Engineer: The target is a DUF4248 domain-containing protein from Prevotella: MNDFEIRSYTKKDLALRYFPSATPHTAVNRLMSWICRCQPLTAALAKQGYRKTSKWFSAREVRLIVEYLGGP

The starting binder is an antibody Fv: VH: QVQLVQSGAEVKKPGASVKVSCKASGYTFTDYLMHWVRQAPGQGLEWIGYISPYDGETYYNQKFKNRVTMTRDTSTSTAYMELSRLRSEDTAVYYCARRGSVTGYRFLALGIWGQGTTLTVSS VL: DIQMTQSPSSLSASVGDRVTITCKASQSLSLVGKNRLNWYQQKPGKAPKLLIYAASTLESGVPSRFSGSGSGTDFTLTISPVQAEDFATYYCQQLTFHGATFGAGTKLELK

Co-folded model of the target and the binder:
């Protein structure tokens, strides 16, 4: 996998970048679990208007995820 | 207050296995990845992999993938690393390490280290 | 895979000197406006100790005579002035969510 770009992603696509050996469902669950356990990240996403029901992350939301968890 | 305390030194013969423990205290064990790093005598630091204590997910350096197994016991807040089919080149000090707090950018570094476990592999 | 090239492998200095250690990454470590490069100090028989994270931010309790600089692929640790307790081995390191790569180390010895 080449350089990671900050842009919008579906939850599935971003999660598979973090957990490439997992199924899409498992990868999403893992990524969301890490996000939820990182309280500063959860708060920052909420401040941007992030909704748990969305199927995608905006570029701004991806930037926050990478800031707190590190890049895939 | 955050502390990682590792099991004692081990002496093994080639072909055997070793299981090193790392007991965590002072924080919520399942909230952080546990990394393992080794250092052969007179050599640099080599990353082995990590385990997520939350769900047991592991990620291994490809060099070790076929010989290393990482596990954890959440009831005792203890992570384990087992290395099998030992060779003399596996003689090293083995460290467990945790990332810094998720507040700020300390999370992007390994801020907390165990004291190390010396493994000697000799015939 | 990201390779980390650290130089020199060793150097000698006297107390009071200014020393510079360099670290070069095979690809940019800049992500989200931060350089994902860490520096560690290790004394014989001891675990590594974090000195600097995010290329230039000192860890709590680290003296201001240590400084980190650089961006992208080229990074520098500077110790000025060197003190007796600074004779040790220094490692740079990159860390992603999934993995870490350490430089080979620089041993700082008393001249």

Where do they meet?

Analyst: Numbering runs sequentially along each chain. Binder residues are labelled heavy or light, and unlabelled ones are the target's. The heavy chain covers helical residues R30, W34 and R37 and reaches E67 and L69. The light chain meets Y18, F19, R63, V66 and the tail at G71 and P72. All structures and outcomes here are model predictions, so experiments might show something different.

Engineer: Heavy E57 packs against R30 and forms a salt bridge with it. Does heavy E57Y bind less or more avidly than the start?

Analyst: Less avidly, by prediction. No reliable pose emerges, but losing the charge pair may be the cost in this setting.

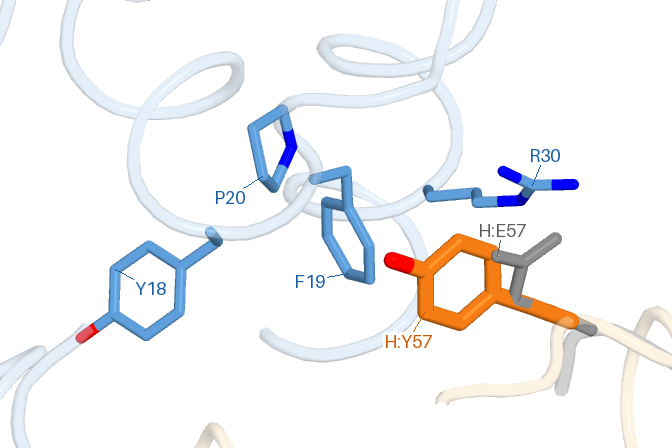
Heavy E57Y is shown near F19 and R30, with the old side chain gray, the new one orange and target residues blue. Only one of the repeated predictions is pictured each time, with dashes for its possible hydrogen bonds; the text counts only contacts that most of the models share.

Engineer: Heavy Y105 lies against E67 and hydrogen-bonds to it. Assess whether heavy Y105H damages binding.

Analyst: It does; predicted binding suffers. The pose is uncertain, though the shorter histidine may reach E67 less well.

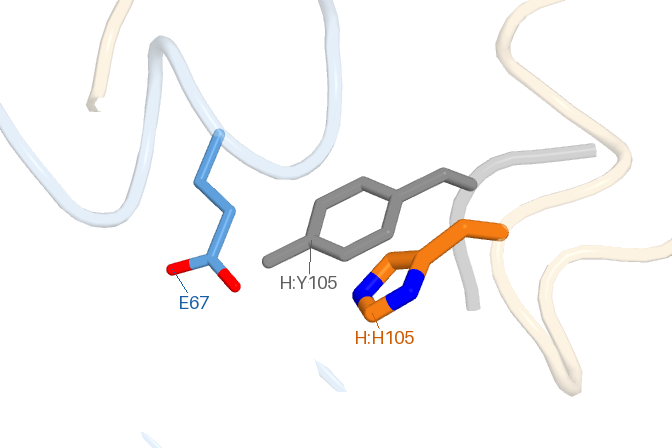
Heavy Y105H is overlaid on the earlier pose beside E67.

Engineer: Heavy V102 touches C38, light V32 touches R63 and V66, and light R36 hydrogen-bonds to the V66 backbone. With heavy V102Y, light V32W and light R36K, is the binder less sticky?

Analyst: Yes, less sticky in the model, with no dependable pose. The large rings may crowd the interface, or lysine may miss the backbone bond.

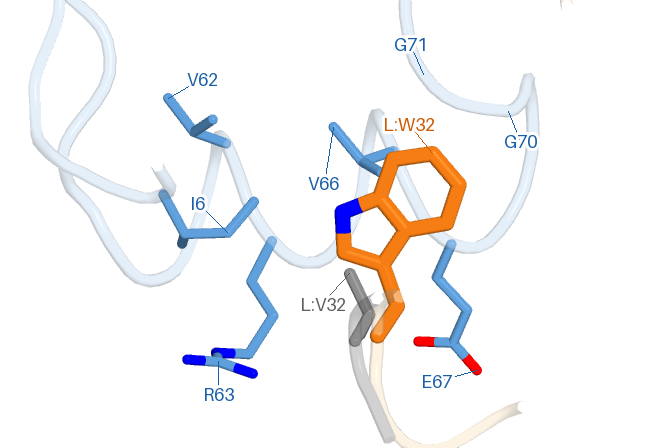
Light V32W is overlaid on the earlier pose near R63 and V66.

Engineer: Heavy V102 meets C38, heavy T103 grazes P40, and heavy Y105 bonds to E67. Would heavy V102D, T103D and Y105R leave binding unaffected?

Analyst: Yes, predicted binding is essentially unaffected, but the pose differs. Neither aspartate holds a contact and heavy R105 only brushes N2, so the contacts don't explain the tie. The start remains the running best.

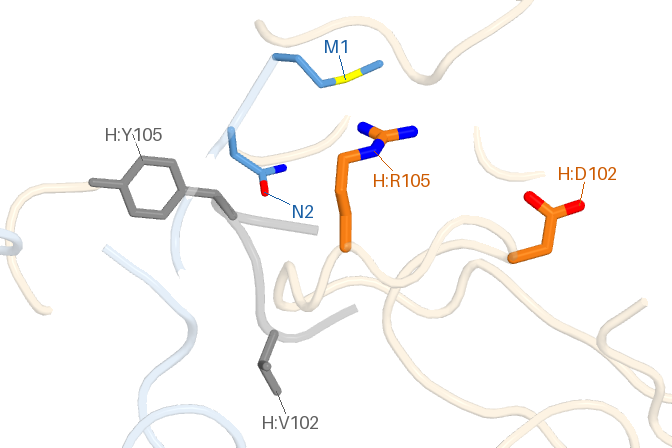
Heavy V102D and Y105R appear near M1 and N2, with the old binder overlaid on the new pose.

Engineer: Heavy L33 rests on W34, heavy E57 pairs with R30, and light T96 grazes G71. Do heavy L33P, heavy E57Y and light T96Q make it bind less or more avidly?

Analyst: More avidly, by prediction, and this becomes the running best. Heavy Y57 lies against F19 and R30, heavy P33 still meets W34, and light Q96 still grazes G71. Since the tyrosine alone fares worse, its value seems to depend on its companions, perhaps through proline reshaping a neighbouring loop.

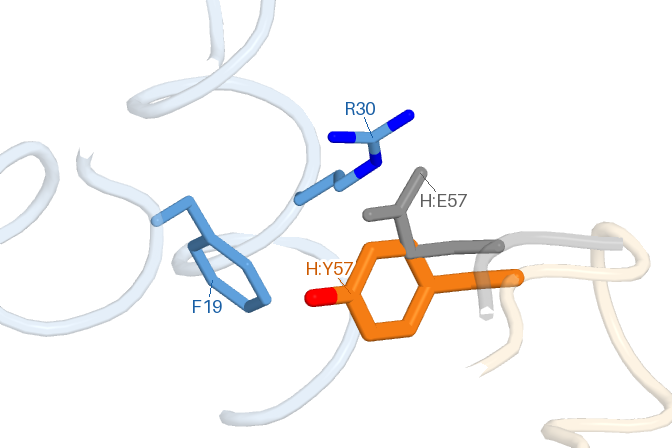
Heavy E57Y is shown with F19 and R30.

Engineer: Heavy Y57 now covers F19 and R30, while light L31 touches V66 and light R36 bonds to its backbone. Assess whether heavy Y57D, light L31I and light R36L damage binding.

Analyst: They do; predicted binding suffers badly, and no trustworthy pose remains. Aspartate removes the ring and leucine lacks arginine's hydrogen-bonding group; either could matter.

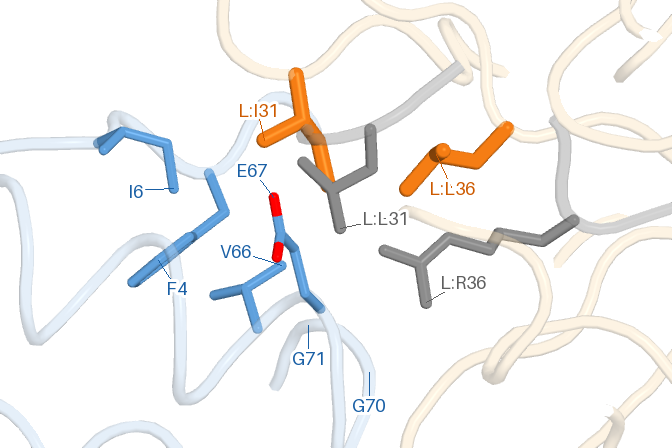
Light L31I and R36L are shown near I6, V66 and E67.

Engineer: Heavy D55 only brushes R30 in the running best. Does heavy D55T make the binder less sticky?

Analyst: Yes, far less sticky in the model, without a settled pose. That faint contact hardly explains it. A negative charge may be valuable near R30 and R37, or branched threonine may distort the loop.

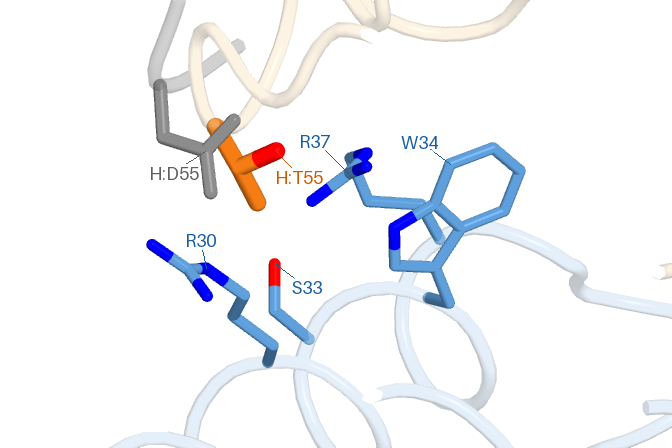
Heavy D55T is overlaid on the earlier pose near R30, W34 and R37.

Engineer: Heavy D55 grazes R30, heavy Y57 covers F19 and R30, and light S28 has no lasting contact. Would heavy D55K, heavy Y57L and light S28W leave binding unaffected?

Analyst: No, predicted binding drops sharply. The pose is unresolved, but lysine near target arginines and the loss of the tyrosine ring are both plausible causes.

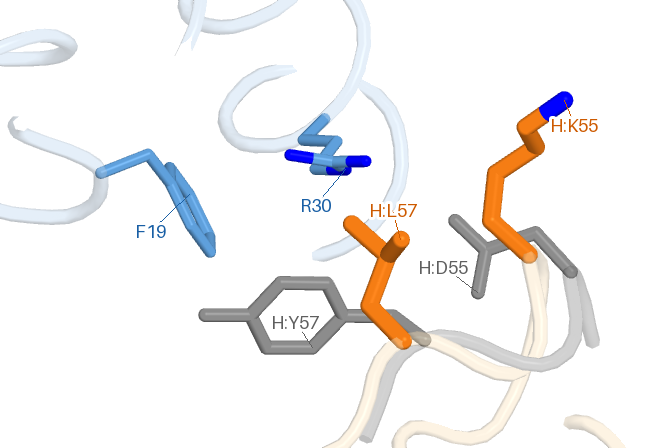
Heavy Y57L and D55K are overlaid on the earlier pose near F19 and R30.

Engineer: Heavy T30 grazes R37, heavy S52 grazes W34 and R37, and heavy T103 grazes P40. With heavy T30I, S52A and T103L, does it bind less or more avidly?

Analyst: More avidly, the model predicts, and all three carry forward. Heavy I30 packs against R37, heavy A52 against W34 and heavy L103 against P40. Nonpolar groups probably suit those rings and arginine's carbon stem better than hydroxyls do, though no single change can take the credit.

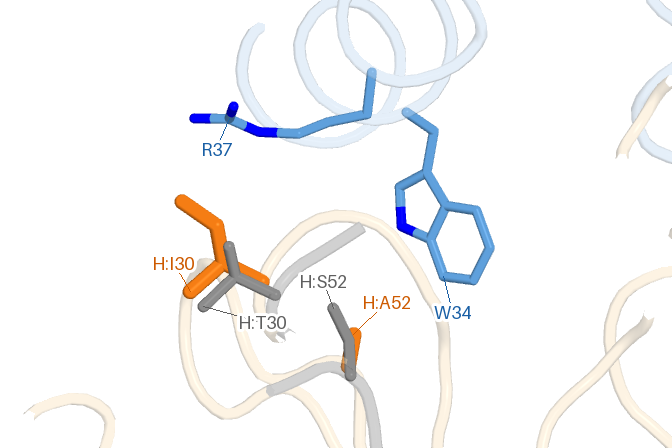
Heavy S52A and T30I are shown with W34 and R37.

Engineer: Heavy R99 scarcely reaches L69. Assess whether heavy R99P damages binding.

Analyst: It doesn't; predicted binding improves, giving a new running best. Heavy P99 has no stable contact, but heavy R106 now touches C38 and hydrogen-bonds to the backbones of R37 and Y68. Heavy P33 and Y50 lose their packing on W34, and heavy D55 loses a salt bridge to R30 present in the preceding design. Proline probably acts indirectly, by reshaping CDR-H3.

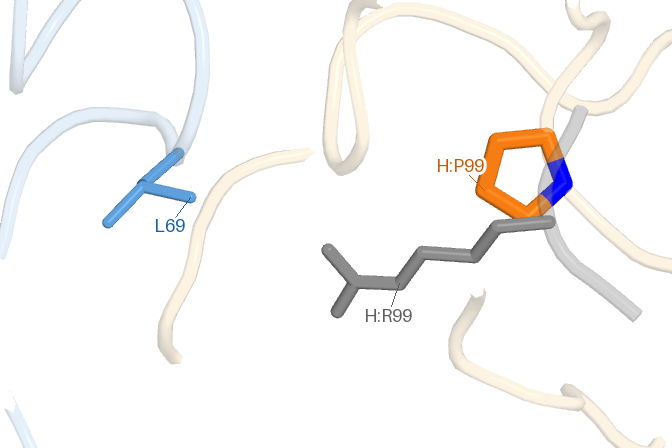
Heavy R99P is shown near L69.

Engineer: Heavy Y54 rests on R37 and light L31 on V66. Light F97 nestles against Y18, F19 and W34, with a backbone bond to G71. Do heavy Y54K, light L31R and light F97Y make it less sticky?

Analyst: Yes, much less sticky by prediction, with no reliable pose. Lysine may repel R37, arginine may suit V66 poorly, and the added hydroxyl may not fit among the aromatic rings.

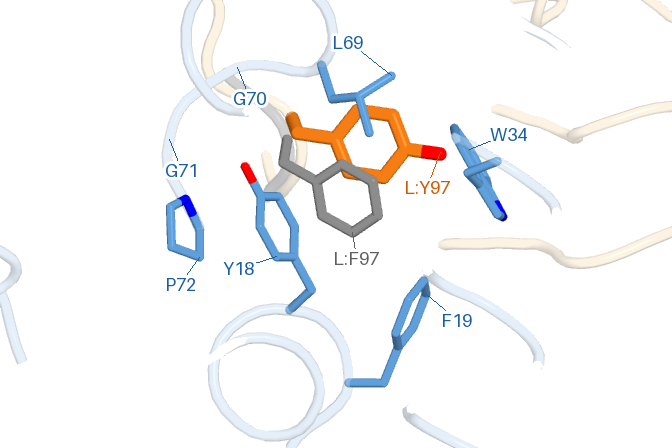
Light F97Y is overlaid on the earlier pose near Y18, F19, W34 and G71.

Engineer: Heavy S101 has no persistent target contact. Is it true that heavy S101D would leave binding unaffected?

Analyst: Yes, essentially unaffected in the model, so it isn't kept. Heavy D55 regains its salt bridge to R30. The new aspartate makes no lasting contact either, which probably explains the tolerance.

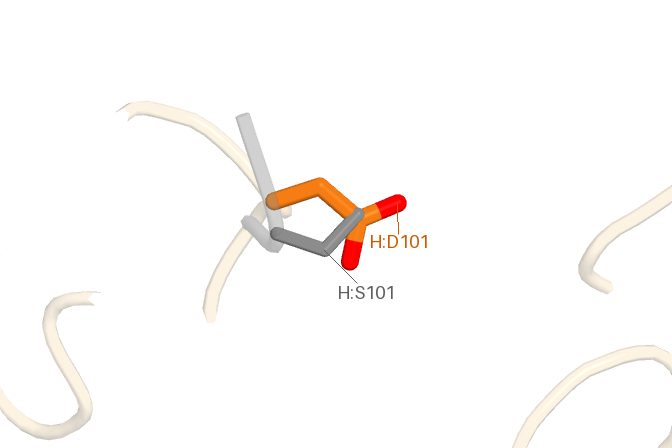
Heavy S101D is shown with no target residue close enough to draw.

Engineer: Heavy L108 holds no steady contact in the running best. Does heavy L108I bind less or more avidly?

Analyst: About equally avidly, by prediction, and the running best stands. Isoleucine also stays off the target. The heavy D55 salt bridge returns while light R36 loses a bond to the E67 backbone, possibly an even trade.

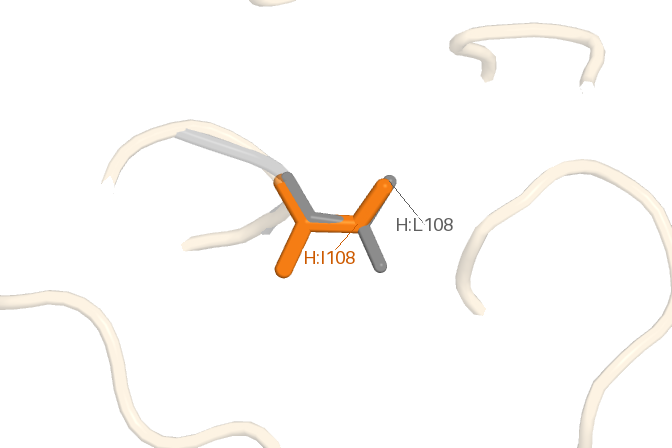
Heavy L108I is shown with no target residue in drawing range.

Engineer: Heavy Y57 now lies against F19, R30 and W34. Assess whether the reversion, heavy Y57E, damages binding.

Analyst: It does; predicted binding suffers greatly, and the pose is uncertain. Although glutamate does better in the starting design, this interface seems to rely on the ring's packing.

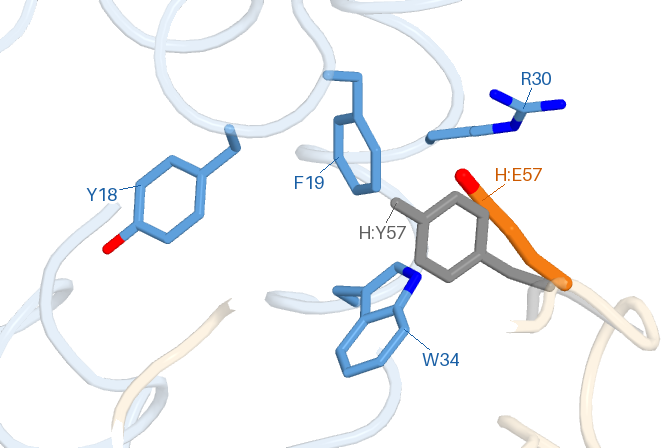
Heavy Y57E is overlaid on the earlier pose near F19, R30 and W34.

Engineer: Heavy Y54 rests on R37, heavy L103 now grazes Y68, and heavy F107 meets W34 and L69. Do heavy Y54Q, L103Q and F107W make it less sticky?

Analyst: No, about equally sticky in the model, so none is kept. Heavy Q54 hydrogen-bonds to S33 and touches W34 and R37, while heavy Q103 and W107 keep their predecessors' contacts. The heavy D55 salt bridge returns, but light Q27, R36 and F97 lose bonds to N2, E67 and G71 respectively. Gains and losses may cancel.

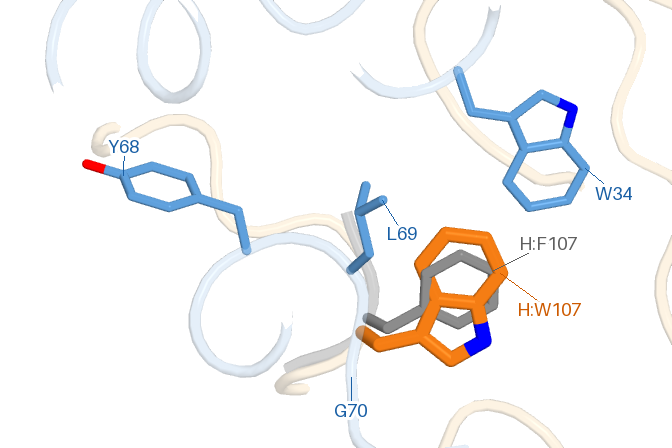
Heavy F107W is shown near W34, Y68 and L69.

Engineer: Heavy I30 packs against R37, heavy L103 grazes Y68, and heavy R106 engages R37, C38 and Y68. Would heavy I30T, L103T and R106S leave binding unaffected?

Analyst: Yes, predicted binding is essentially unaffected, and the running best stays. Heavy T30 only brushes R37, the other two lose contact, and the light-chain bonds to N2 and G71 go. Heavy P33 and Y50 return to W34 and heavy D55 to R30, which may compensate.

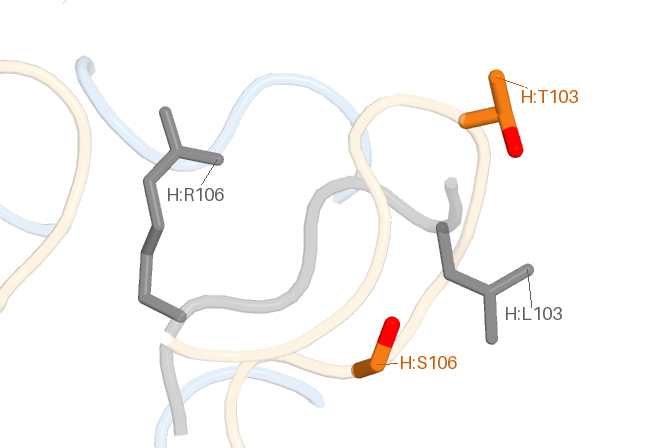
Heavy R106S and L103T appear with the old binder overlaid on the new pose and no target residue close enough to draw.

Engineer: Heavy Y50 just brushes W34. Does heavy Y50F bind less or more avidly?

Analyst: About equally avidly, by prediction, so it isn't adopted. Heavy F50 packs against W34, but light Q27 loses its bond to N2, perhaps offsetting that.

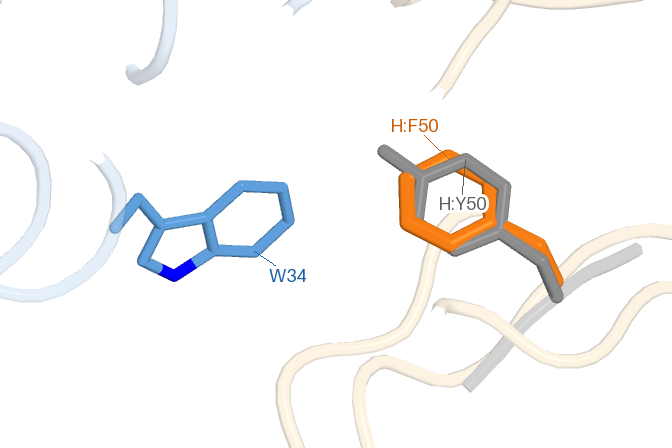
Heavy Y50F is shown beside W34.

Engineer: Which design is best overall?

Analyst: The one carrying heavy T30I, L33P, S52A, E57Y, R99P and T103L with light T96Q. Its predicted binding is far better than the start's, and its modelled interface is moderately confident: VH: QVQLVQSGAEVKKPGASVKVSCKASGYTFIDYPMHWVRQAPGQGLEWIGYIAPYDGYTYYNQKFKNRVTMTRDTSTSTAYMELSRLRSEDTAVYYCARPGSVLGYRFLALGIWGQGTTLTVSS VL: DIQMTQSPSSLSASVGDRVTITCKASQSLSLVGKNRLNWYQQKPGKAPKLLIYAASTLESGVPSRFSGSGSGTDFTLTISPVQAEDFATYYCQQLQFHGATFGAGTKLELK

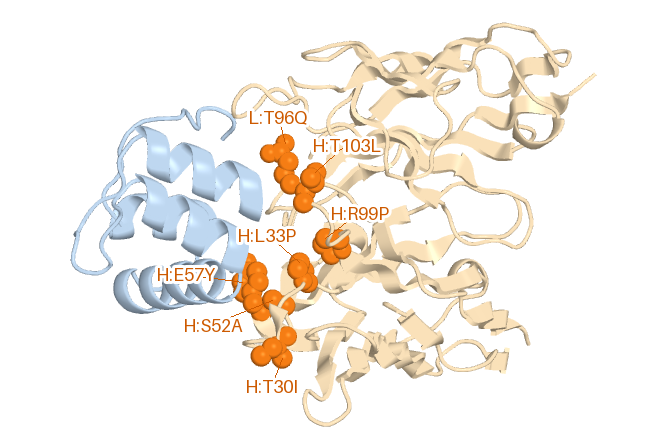
The final complex shows the target in pale blue, the binder in pale orange and side chains that differ from the start as orange spheres.

Engineer: What does this target want from a binder?

Analyst: The predictions favor aromatic packing around Y18, F19, W34 and L69, supplied by light F97, heavy F107 and heavy Y57, the last only with supporting changes. They favor aspartate at heavy 55, which ends up hydrogen-bonded to W34, and proline at heavy 99, probably for loop shape. Small, nonpolar heavy A52 also fits against W34, though its effect is never isolated.

Around V66 and E67, the favored design keeps nonpolar light L31 and V32, backbone hydrogen bonds from light R36, a salt bridge from light K34 and a hydrogen bond from heavy Y105. Heavy 30, 50, 101, 103, 106 and 108 look more tolerant.

Once this interface is in place, the predictions argue most clearly against threonine at heavy 55 and glutamate at heavy 57. Lysine near R30 and R37, and added bulk or charge against V66, also look unfavorable, though that evidence comes only from combined changes.